# Mutating a minibinder against a head-to-tail stopper

## The starting design

The target is a head-to-tail stopper protein, or possibly one domain of it, and the binder is a 75-residue minibinder. All structures and outcomes here come from computer modelling, and none is an experimental measurement.

Target sequence: MATTTPDRVTVQPAGAATCDVCQGRVDTSSTVTFADGTYSRRCSTHEDAKFDRAGVRRPLPATDIAPNTRVRLIGSQGYTGTFIRYYAPMPSGKRNVEVRWDRADVVMTVLETQIEAI

Starting binder: MEKEVLAQLAKYYDKDGEERLAIMILYKIGEGRYELDVRIYKDGKVISRLIYFIRVKNPKNLSTFVFEFVMSIIQ

Predicted complex (target, then binder):
């Protein structure tokens, strides 16, 4: 049975995490994404590419929200709506999304990180 | 081509023990299409700028909705 380590695709700064190589807890980490659609959380020591074969790799957990899915604004109690679509990614890799908000029947964009499916 | 200002609001608020100022301007940019431009100030300097695109058939009370919406996000 052949096992290969996929090439890394991106390395992005992240917040507090447990390193998937050494299990050490750090306040500032990096997320390494691999070509097979997995990712790994790394402390500064284990961000180096020589460690790409080491440690745990996790499947990317998020799937795109389907059109017409009910969503809410994270951290706010009064804003629910219906998801419409994603826009193309910004240079940061994040996407704006269109939501039709219930309260005013208004379509208004927000960042994809500001909403969640209900 | 020229944006039409429909409403604007300047509102001080506290975040993490620090005073901030949000200046929010709602523009009409076409039939049924609007843009909300938000600038956040701390100590007299712009620390963030947020731009939202809006589509709505009837803009009655639109400014109230979008200003409240943004305040719920930034606080």
């Amino acid at each position: 049975m052949a096992t290969t380590t996929p090439d890394r695709v991106t390395v992005q700064p992240a917040g507090a995490a447990t390193c998937d190589v050494c299990q050490g807890r750090v306040d500032t980490s990096s997320t390494v994404t691999f070509a097979d659609g997995t990712y790994s959380r790394r402390c500064s020591t284990h961000e180096d590419a020589k460690f790409d074969r080491a440690g745990v790799r996790r499947p990317l957990p998020a799937t795109d929200i389907a059109p017409n899915t009910r969503v809410r604004l994270i951290g706010s109690q009064g804003y629910t709506g219906t998801f419409i679509r994603y826009y193309a990614p910004m240079p940061s890799g994040k996407r704006n999304v269109e939501v039709r908000w219930d309260r005013a029947d208004v379509v208004m964009t927000v960042l994809e990180t500001q909403i969640e499916a209900i | 081509m020229e944006k039409e200002v429909l409403a604007q609001l300047a509102k001080y608020y506290d975040k993490d023990g620090e005073e901030r100022l949000a200046i929010m301007i709602l523009y009409k940019i076409g039939e049924g299409r609007y843009e909300l431009d938000v600038r956040i100030y701390k100590d007299g300097k712009v620390i963030s700028r947020l731009i939202y695109f809006i589509r709505v058939k009837n803009p009655k009370n639109l400014s109230t909705f979008v200003f409240e919406f943004v305040m719920s996000i930034i606080q």

The binder's strand 4 pairs with a target strand through backbone hydrogen bonds, from binder Phe53 to target Thr109 and from binder Arg55 to target Val107. Binder Tyr52 and Ile54 rest against target Met108. Alongside, the binder's helix 1 sets Phe65 and Phe69 on a largely hydrophobic patch that includes target Leu73, Tyr79, Trp101 and Val106. Salt bridges join binder Arg55 to target Glu98 and binder Glu68 to target Arg103.

Each round mutates the binder and is compared with the best design so far.

## The helix face and the paired strand

Round 1 tests Val66→Lys in helix 1, where the valine only grazes target Met108. The variant ranks worse, and the starting design is kept. No reliable placement is predicted, so the lysine's contacts are unknown. A long, charged side chain is probably a poor match for a spot beside a nonpolar methionine.

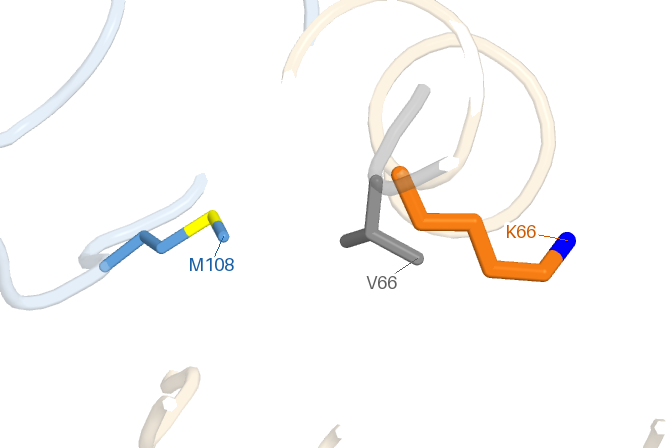
Val66→Lys near target Met108, with the variant laid onto the earlier pose; in the close-ups the old side chain is gray, the new one orange and the target's residues blue. Only one of the repeated predictions is pictured each time, with dashes for its possible hydrogen bonds; the discussion ignores those that don't recur across predictions.

Round 2 combines Arg55→Trp/Phe69→Tyr. Besides its salt bridge, Arg55 lies against target Val107 and near the like charge of target Arg85. Phe69 contacts target Leu73, Tyr79, Trp101, Met108 and Val110. The pair ranks worse and is dropped, and its binding mode is uncertain. Tryptophan may be too bulky, or the tyrosine hydroxyl may be hard to bury, but the two effects cannot be separated.

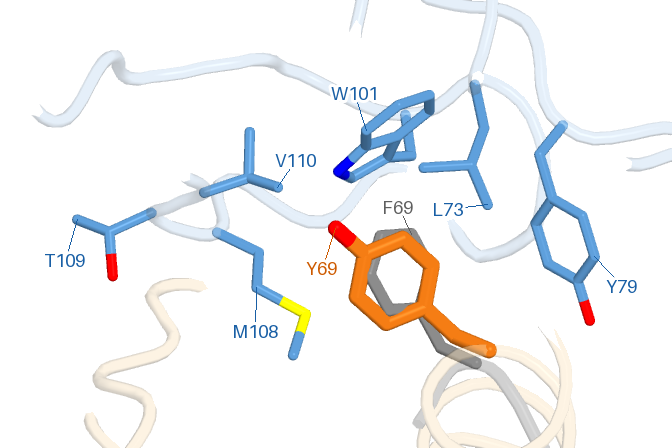
Phe69→Tyr with target Leu73, Tyr79, Trp101, Met108, Thr109 and Val110.

Round 3 makes Phe65→Leu, replacing a helix ring that meets target Tyr79, Trp101, Arg103, Ala104 and Val106. This ranks worse and yields no dependable model of the complex. Leucine is still hydrophobic, which suggests that the site also needs the breadth and flat face of an aromatic ring.

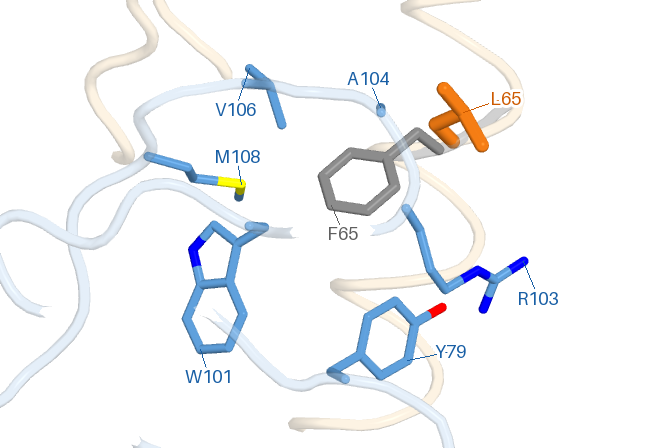
Phe65→Leu laid onto the earlier pose, among target Tyr79, Trp101, Arg103, Ala104, Val106 and Met108.

## The strand beside target Met108

Round 4 tries Ile54→Trp in strand 4, where the isoleucine leans on target Met108. The result is a worse ranking, with no clear position for the binder. The large indole may not fit between the paired strands and the binder's helix.

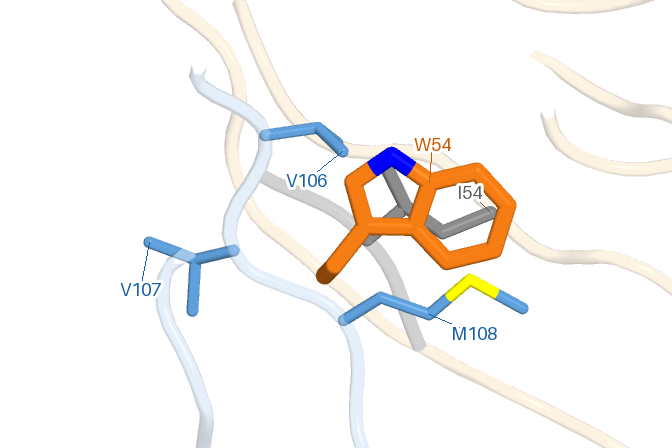
Ile54→Trp laid onto the earlier pose, beside target Val106, Val107 and Met108.

In round 5, Ile54→Leu alters the same Met108 contact by changing shape at constant size. The variant ranks worse, and its placement is again uncertain, so bulk cannot be the whole explanation at this position. Isoleucine branches at its beta carbon, which suits a strand, and both replacements lack that feature.

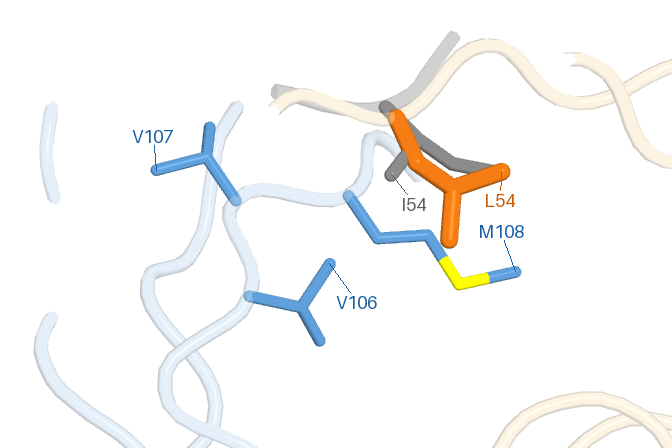
Ile54→Leu beside target Val106, Val107 and Met108.

Round 6 pairs Ile54→Lys/Val70→Leu, changing both the strand residue against target Met108 and a helix valine that just reaches it. The pair ranks worse, without a trustworthy pose. A charged, unbranched residue at 54 fits the pattern of the previous rounds, although Leu70 may contribute. The starting design remains the best design so far.

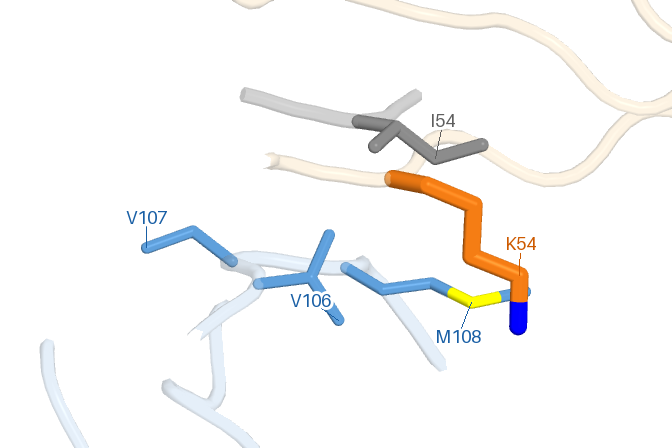
Ile54→Lys laid onto the earlier pose, beside target Val106, Val107 and Met108.

## The patch around target Val106

Round 7 tests Val56→Thr/Phe65→Leu. Val56, in the loop after strand 4, touches target Val106, as does the Phe65 ring. The combination ranks worse, and the model cannot place it with confidence. Because Leu65 ranks worse on its own, this says little about Thr56.

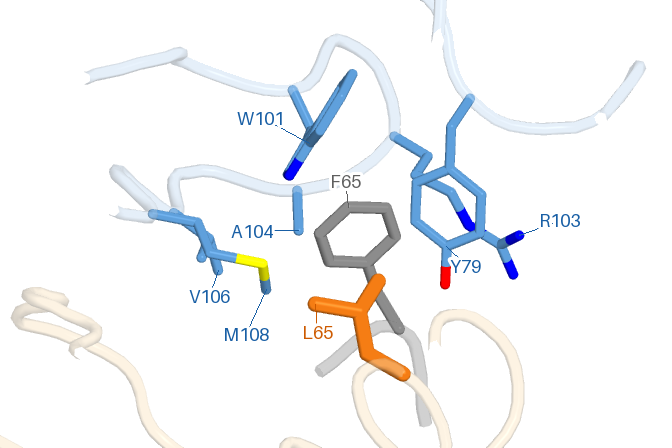
Phe65→Leu with target Tyr79, Trp101, Arg103, Ala104, Val106 and Met108.

Round 8 makes Phe65→Thr, again replacing the ring that lies against target Tyr79 and Trp101. It ranks worse and is not kept, and no settled arrangement emerges. Threonine is small, polar and a weak helix former, and like leucine it probably leaves the aromatic patch poorly covered.

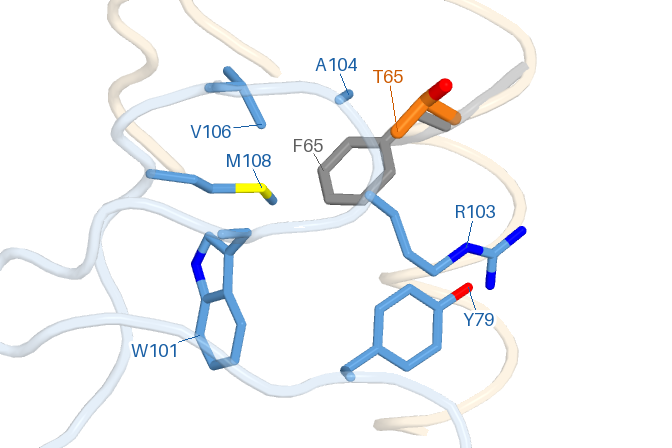
Phe65→Thr laid onto the earlier pose, among target Tyr79, Trp101, Arg103, Ala104, Val106 and Met108.

## Strand 4 and the neighbouring helix

Round 9 introduces Phe53→Leu at a strand position that hydrogen-bonds to target Thr109 through its backbone. The variant ranks better and becomes the best design so far. Leu53 keeps the same hydrogen bonds, so the contacts do not explain the gain. A smaller side chain may simply let the strands settle together more easily.

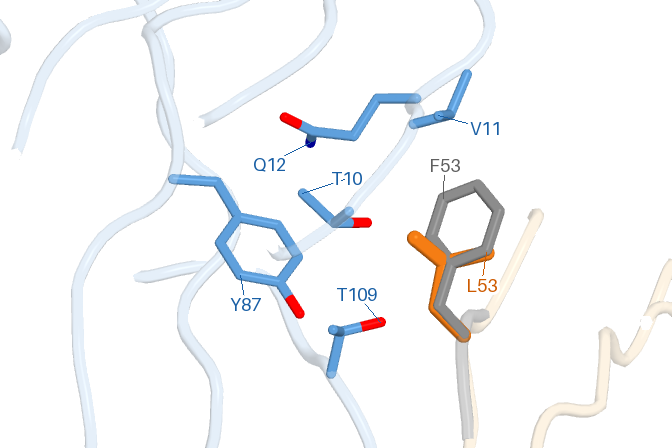
Phe53→Leu with the old binder laid onto the new pose, near target Thr10, Val11, Gln12, Tyr87 and Thr109.

Round 10 adds Ile51→Lys/Phe65→Leu to the Leu53 design. Ile51 in strand 4 rests on target Pro13, and Phe65 still covers the patch at target Tyr79 and Trp101. The ranking is far worse, with no reliable pose, and both mutations are discarded. Losing the ring is a likely cause, and a charge beside the nonpolar proline may add to it, but Lys51 is not tested alone.

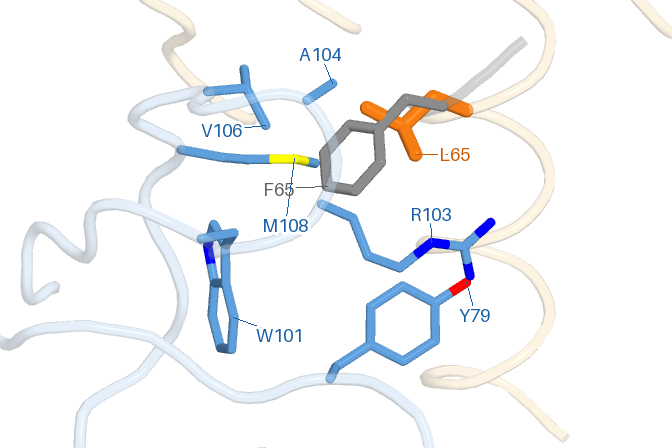
Phe65→Leu beside target Tyr79, Trp101, Arg103, Ala104, Val106 and Met108.

Round 11 tests Leu62→Arg in helix 1, where the leucine now makes only light contact with target Val106. This ranks far worse and leaves the binder's placement unresolved. So faint a contact does not account for so large a drop. The leucine may help hold the binder's helix against its own sheet, a job that a charged arginine would do poorly.

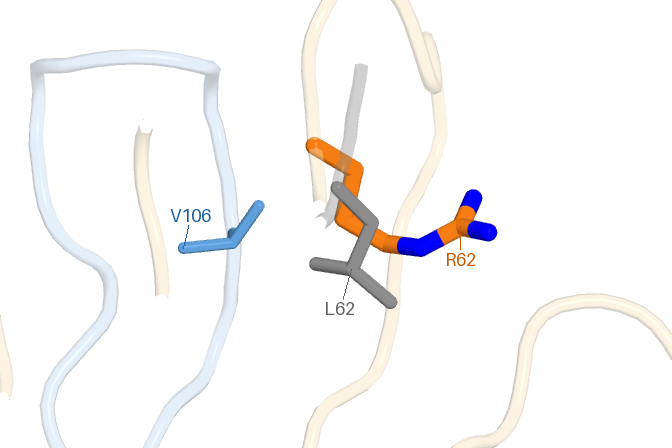
Leu62→Arg near target Val106.

Round 12 makes Arg55→Phe. The arginine forms the salt bridge with target Glu98, and both lies against and backbone-bonds to target Val107. The variant ranks better and is carried forward with Leu53. Phe55 gives up the salt bridge but keeps both interactions with Val107. The charge pair is evidently dispensable in the model, and a nonpolar ring may cover the valine better. Round 2 also put an aromatic residue here, but a larger one, and alongside a mutation at 69.

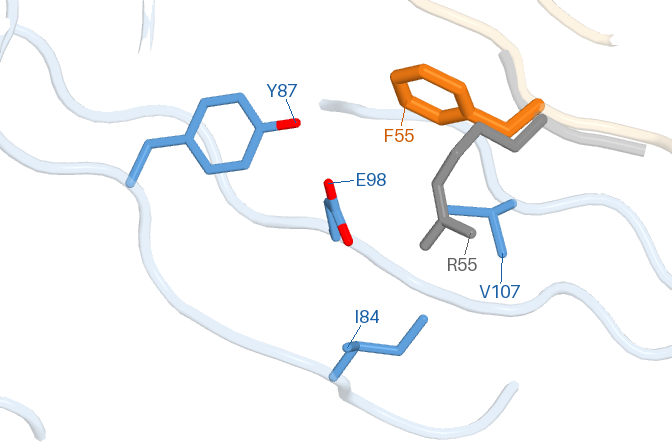
Arg55→Phe with target Ile84, Tyr87, Glu98 and Val107.

Round 13 combines Tyr52→His/Val56→Thr. At this stage Tyr52 contacts target Met108 and Val110, and Val56 contacts target Val106. The pair ranks better, and both mutations join the best design so far. His52 retains the tyrosine's packing and adds a hydrogen bond to the backbone of target Thr109. Thr56, similar in shape to valine, stays against Val106, while binder Leu50 gains a contact with target Leu111. The added bond and longer contact surface plausibly help, but neither mutation can be credited alone.

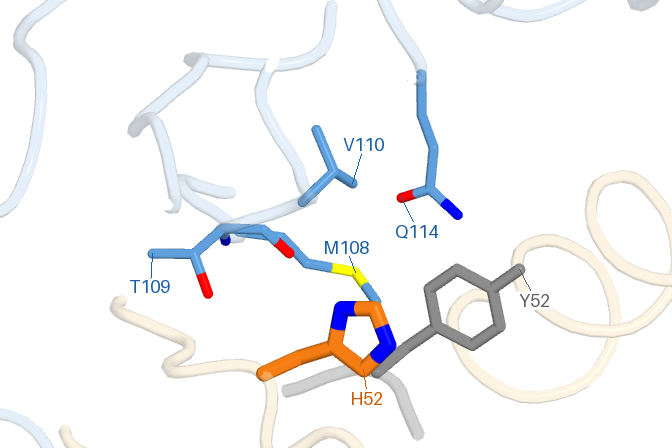
Tyr52→His with target Met108, Thr109, Val110 and Gln114.

## The helix beside target Tyr79

Round 14 tests Glu68→Pro/Phe69→Glu. Glu68 now only brushes target Tyr79 and Arg103, while Phe69 lies against target Leu73, Tyr79, Trp101, Met108 and Val110. The variant ranks far worse and is set aside. The binder adopts a different pose, in which neither new residue holds a consistent contact with the target. Proline disrupts helices and glutamate is costly to bury in a hydrophobic pocket, so either could be responsible.

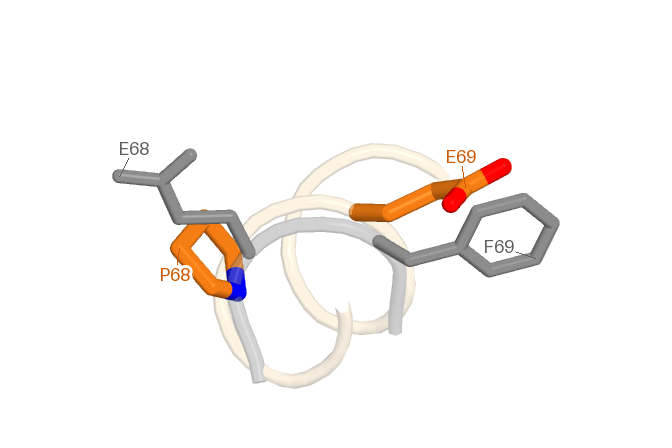
Glu68→Pro/Phe69→Glu with the old binder laid onto the new pose, where no target residue is close enough to be drawn.

Round 15 changes only the glutamate at the edge of target Tyr79 and Arg103, with Glu68→Gly. It ranks far worse, so Glu68 stays. The pose shifts, and the glycine keeps just a marginal contact with Tyr79. Glycine, like proline, is a poor helix former and may loosen the segment that presents Phe65 and Phe69. Losing a negative charge near Arg103 could also matter.

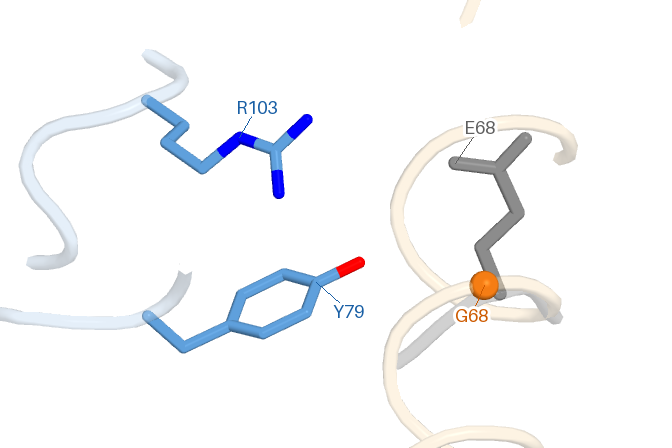
Glu68→Gly beside target Tyr79 and Arg103.

Round 16 tries Ser72→Glu further along the helix, where the serine skims target Leu73, Ser76 and Tyr79. The ranking is essentially unchanged, and the serine is retained. Glu72 makes fuller contact with these residues and hydrogen-bonds to Ser76. The cost of restraining and partly desolvating a glutamate may cancel those gains.

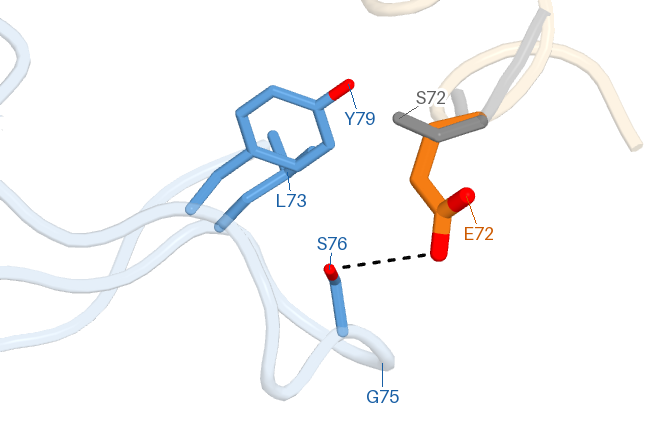
Ser72→Glu with target Leu73, Gly75, Ser76 and Tyr79.

## The strand at target Thr109

Round 17 makes His52→Asn. The histidine lies against target Met108 and Val110 and hydrogen-bonds to the Thr109 backbone. The variant ranks worse, and His52 is kept. Asn52 preserves the hydrogen bond and the Met108 contact but loses Val110. This suggests that the position benefits from a ring's reach as well as from the bond, and histidine supplies both.

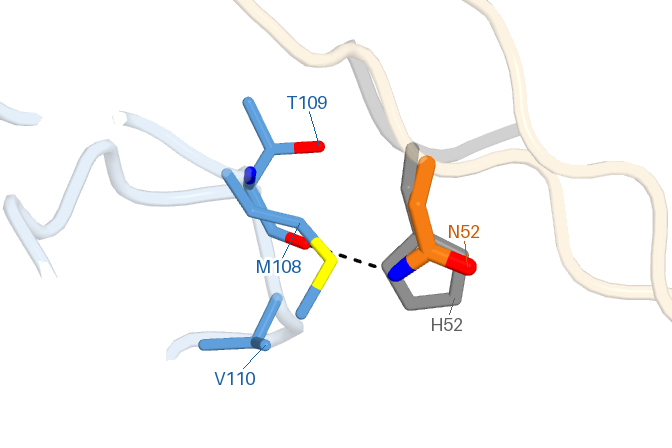
His52→Asn with target Met108, Thr109 and Val110.

## The resulting design

The best design overall is the one from round 13, carrying Tyr52→His/Phe53→Leu/Arg55→Phe/Val56→Thr. It ranks far better than the starting design, and its interface is predicted with confidence. All of its mutations lie in strand 4 or the loop just after it.

Final binder: MEKEVLAQLAKYYDKDGEERLAIMILYKIGEGRYELDVRIYKDGKVISRLIHLIFTKNPKNLSTFVFEFVMSIIQ

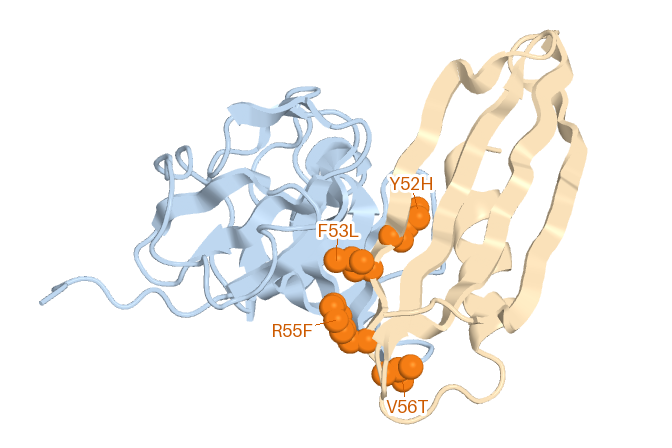
The whole final complex, with the target pale blue, the binder pale orange and the side chains that differ from the start shown as orange spheres.

## What this target wants

The predictions favor a binder strand that pairs with target Val107 and Thr109 through backbone hydrogen bonds and carries mostly nonpolar side chains. At binder position 52, histidine offers both a ring for target Met108 and Val110 and a bond to the Thr109 backbone. Leucine is preferred to phenylalanine at 53, where it finally rests on target Gln12 and Tyr87. Position 54 favors beta-branched isoleucine against Met108, and 55 favors phenylalanine against Val107 over a salt bridge. Threonine is compatible at 56, and binder Leu50 and Ile51 extend the contact to target Leu111 and Pro13.

The predictions also favor an intact helix presenting aromatic rings to the patch around target Tyr79 and Trp101. Phe65 outranks both smaller replacements, and Phe69 looks central, although it is only mutated in combination. Positions 62 and 66 do better with nonpolar residues, 68 does better with glutamate than glycine, and 72 accepts serine or glutamate.

The changes to avoid, on this modelled evidence, are positive charges at 62 and 66, smaller side chains at 65, tryptophan or leucine at 54, asparagine at 52, and helix-breaking residues at 68.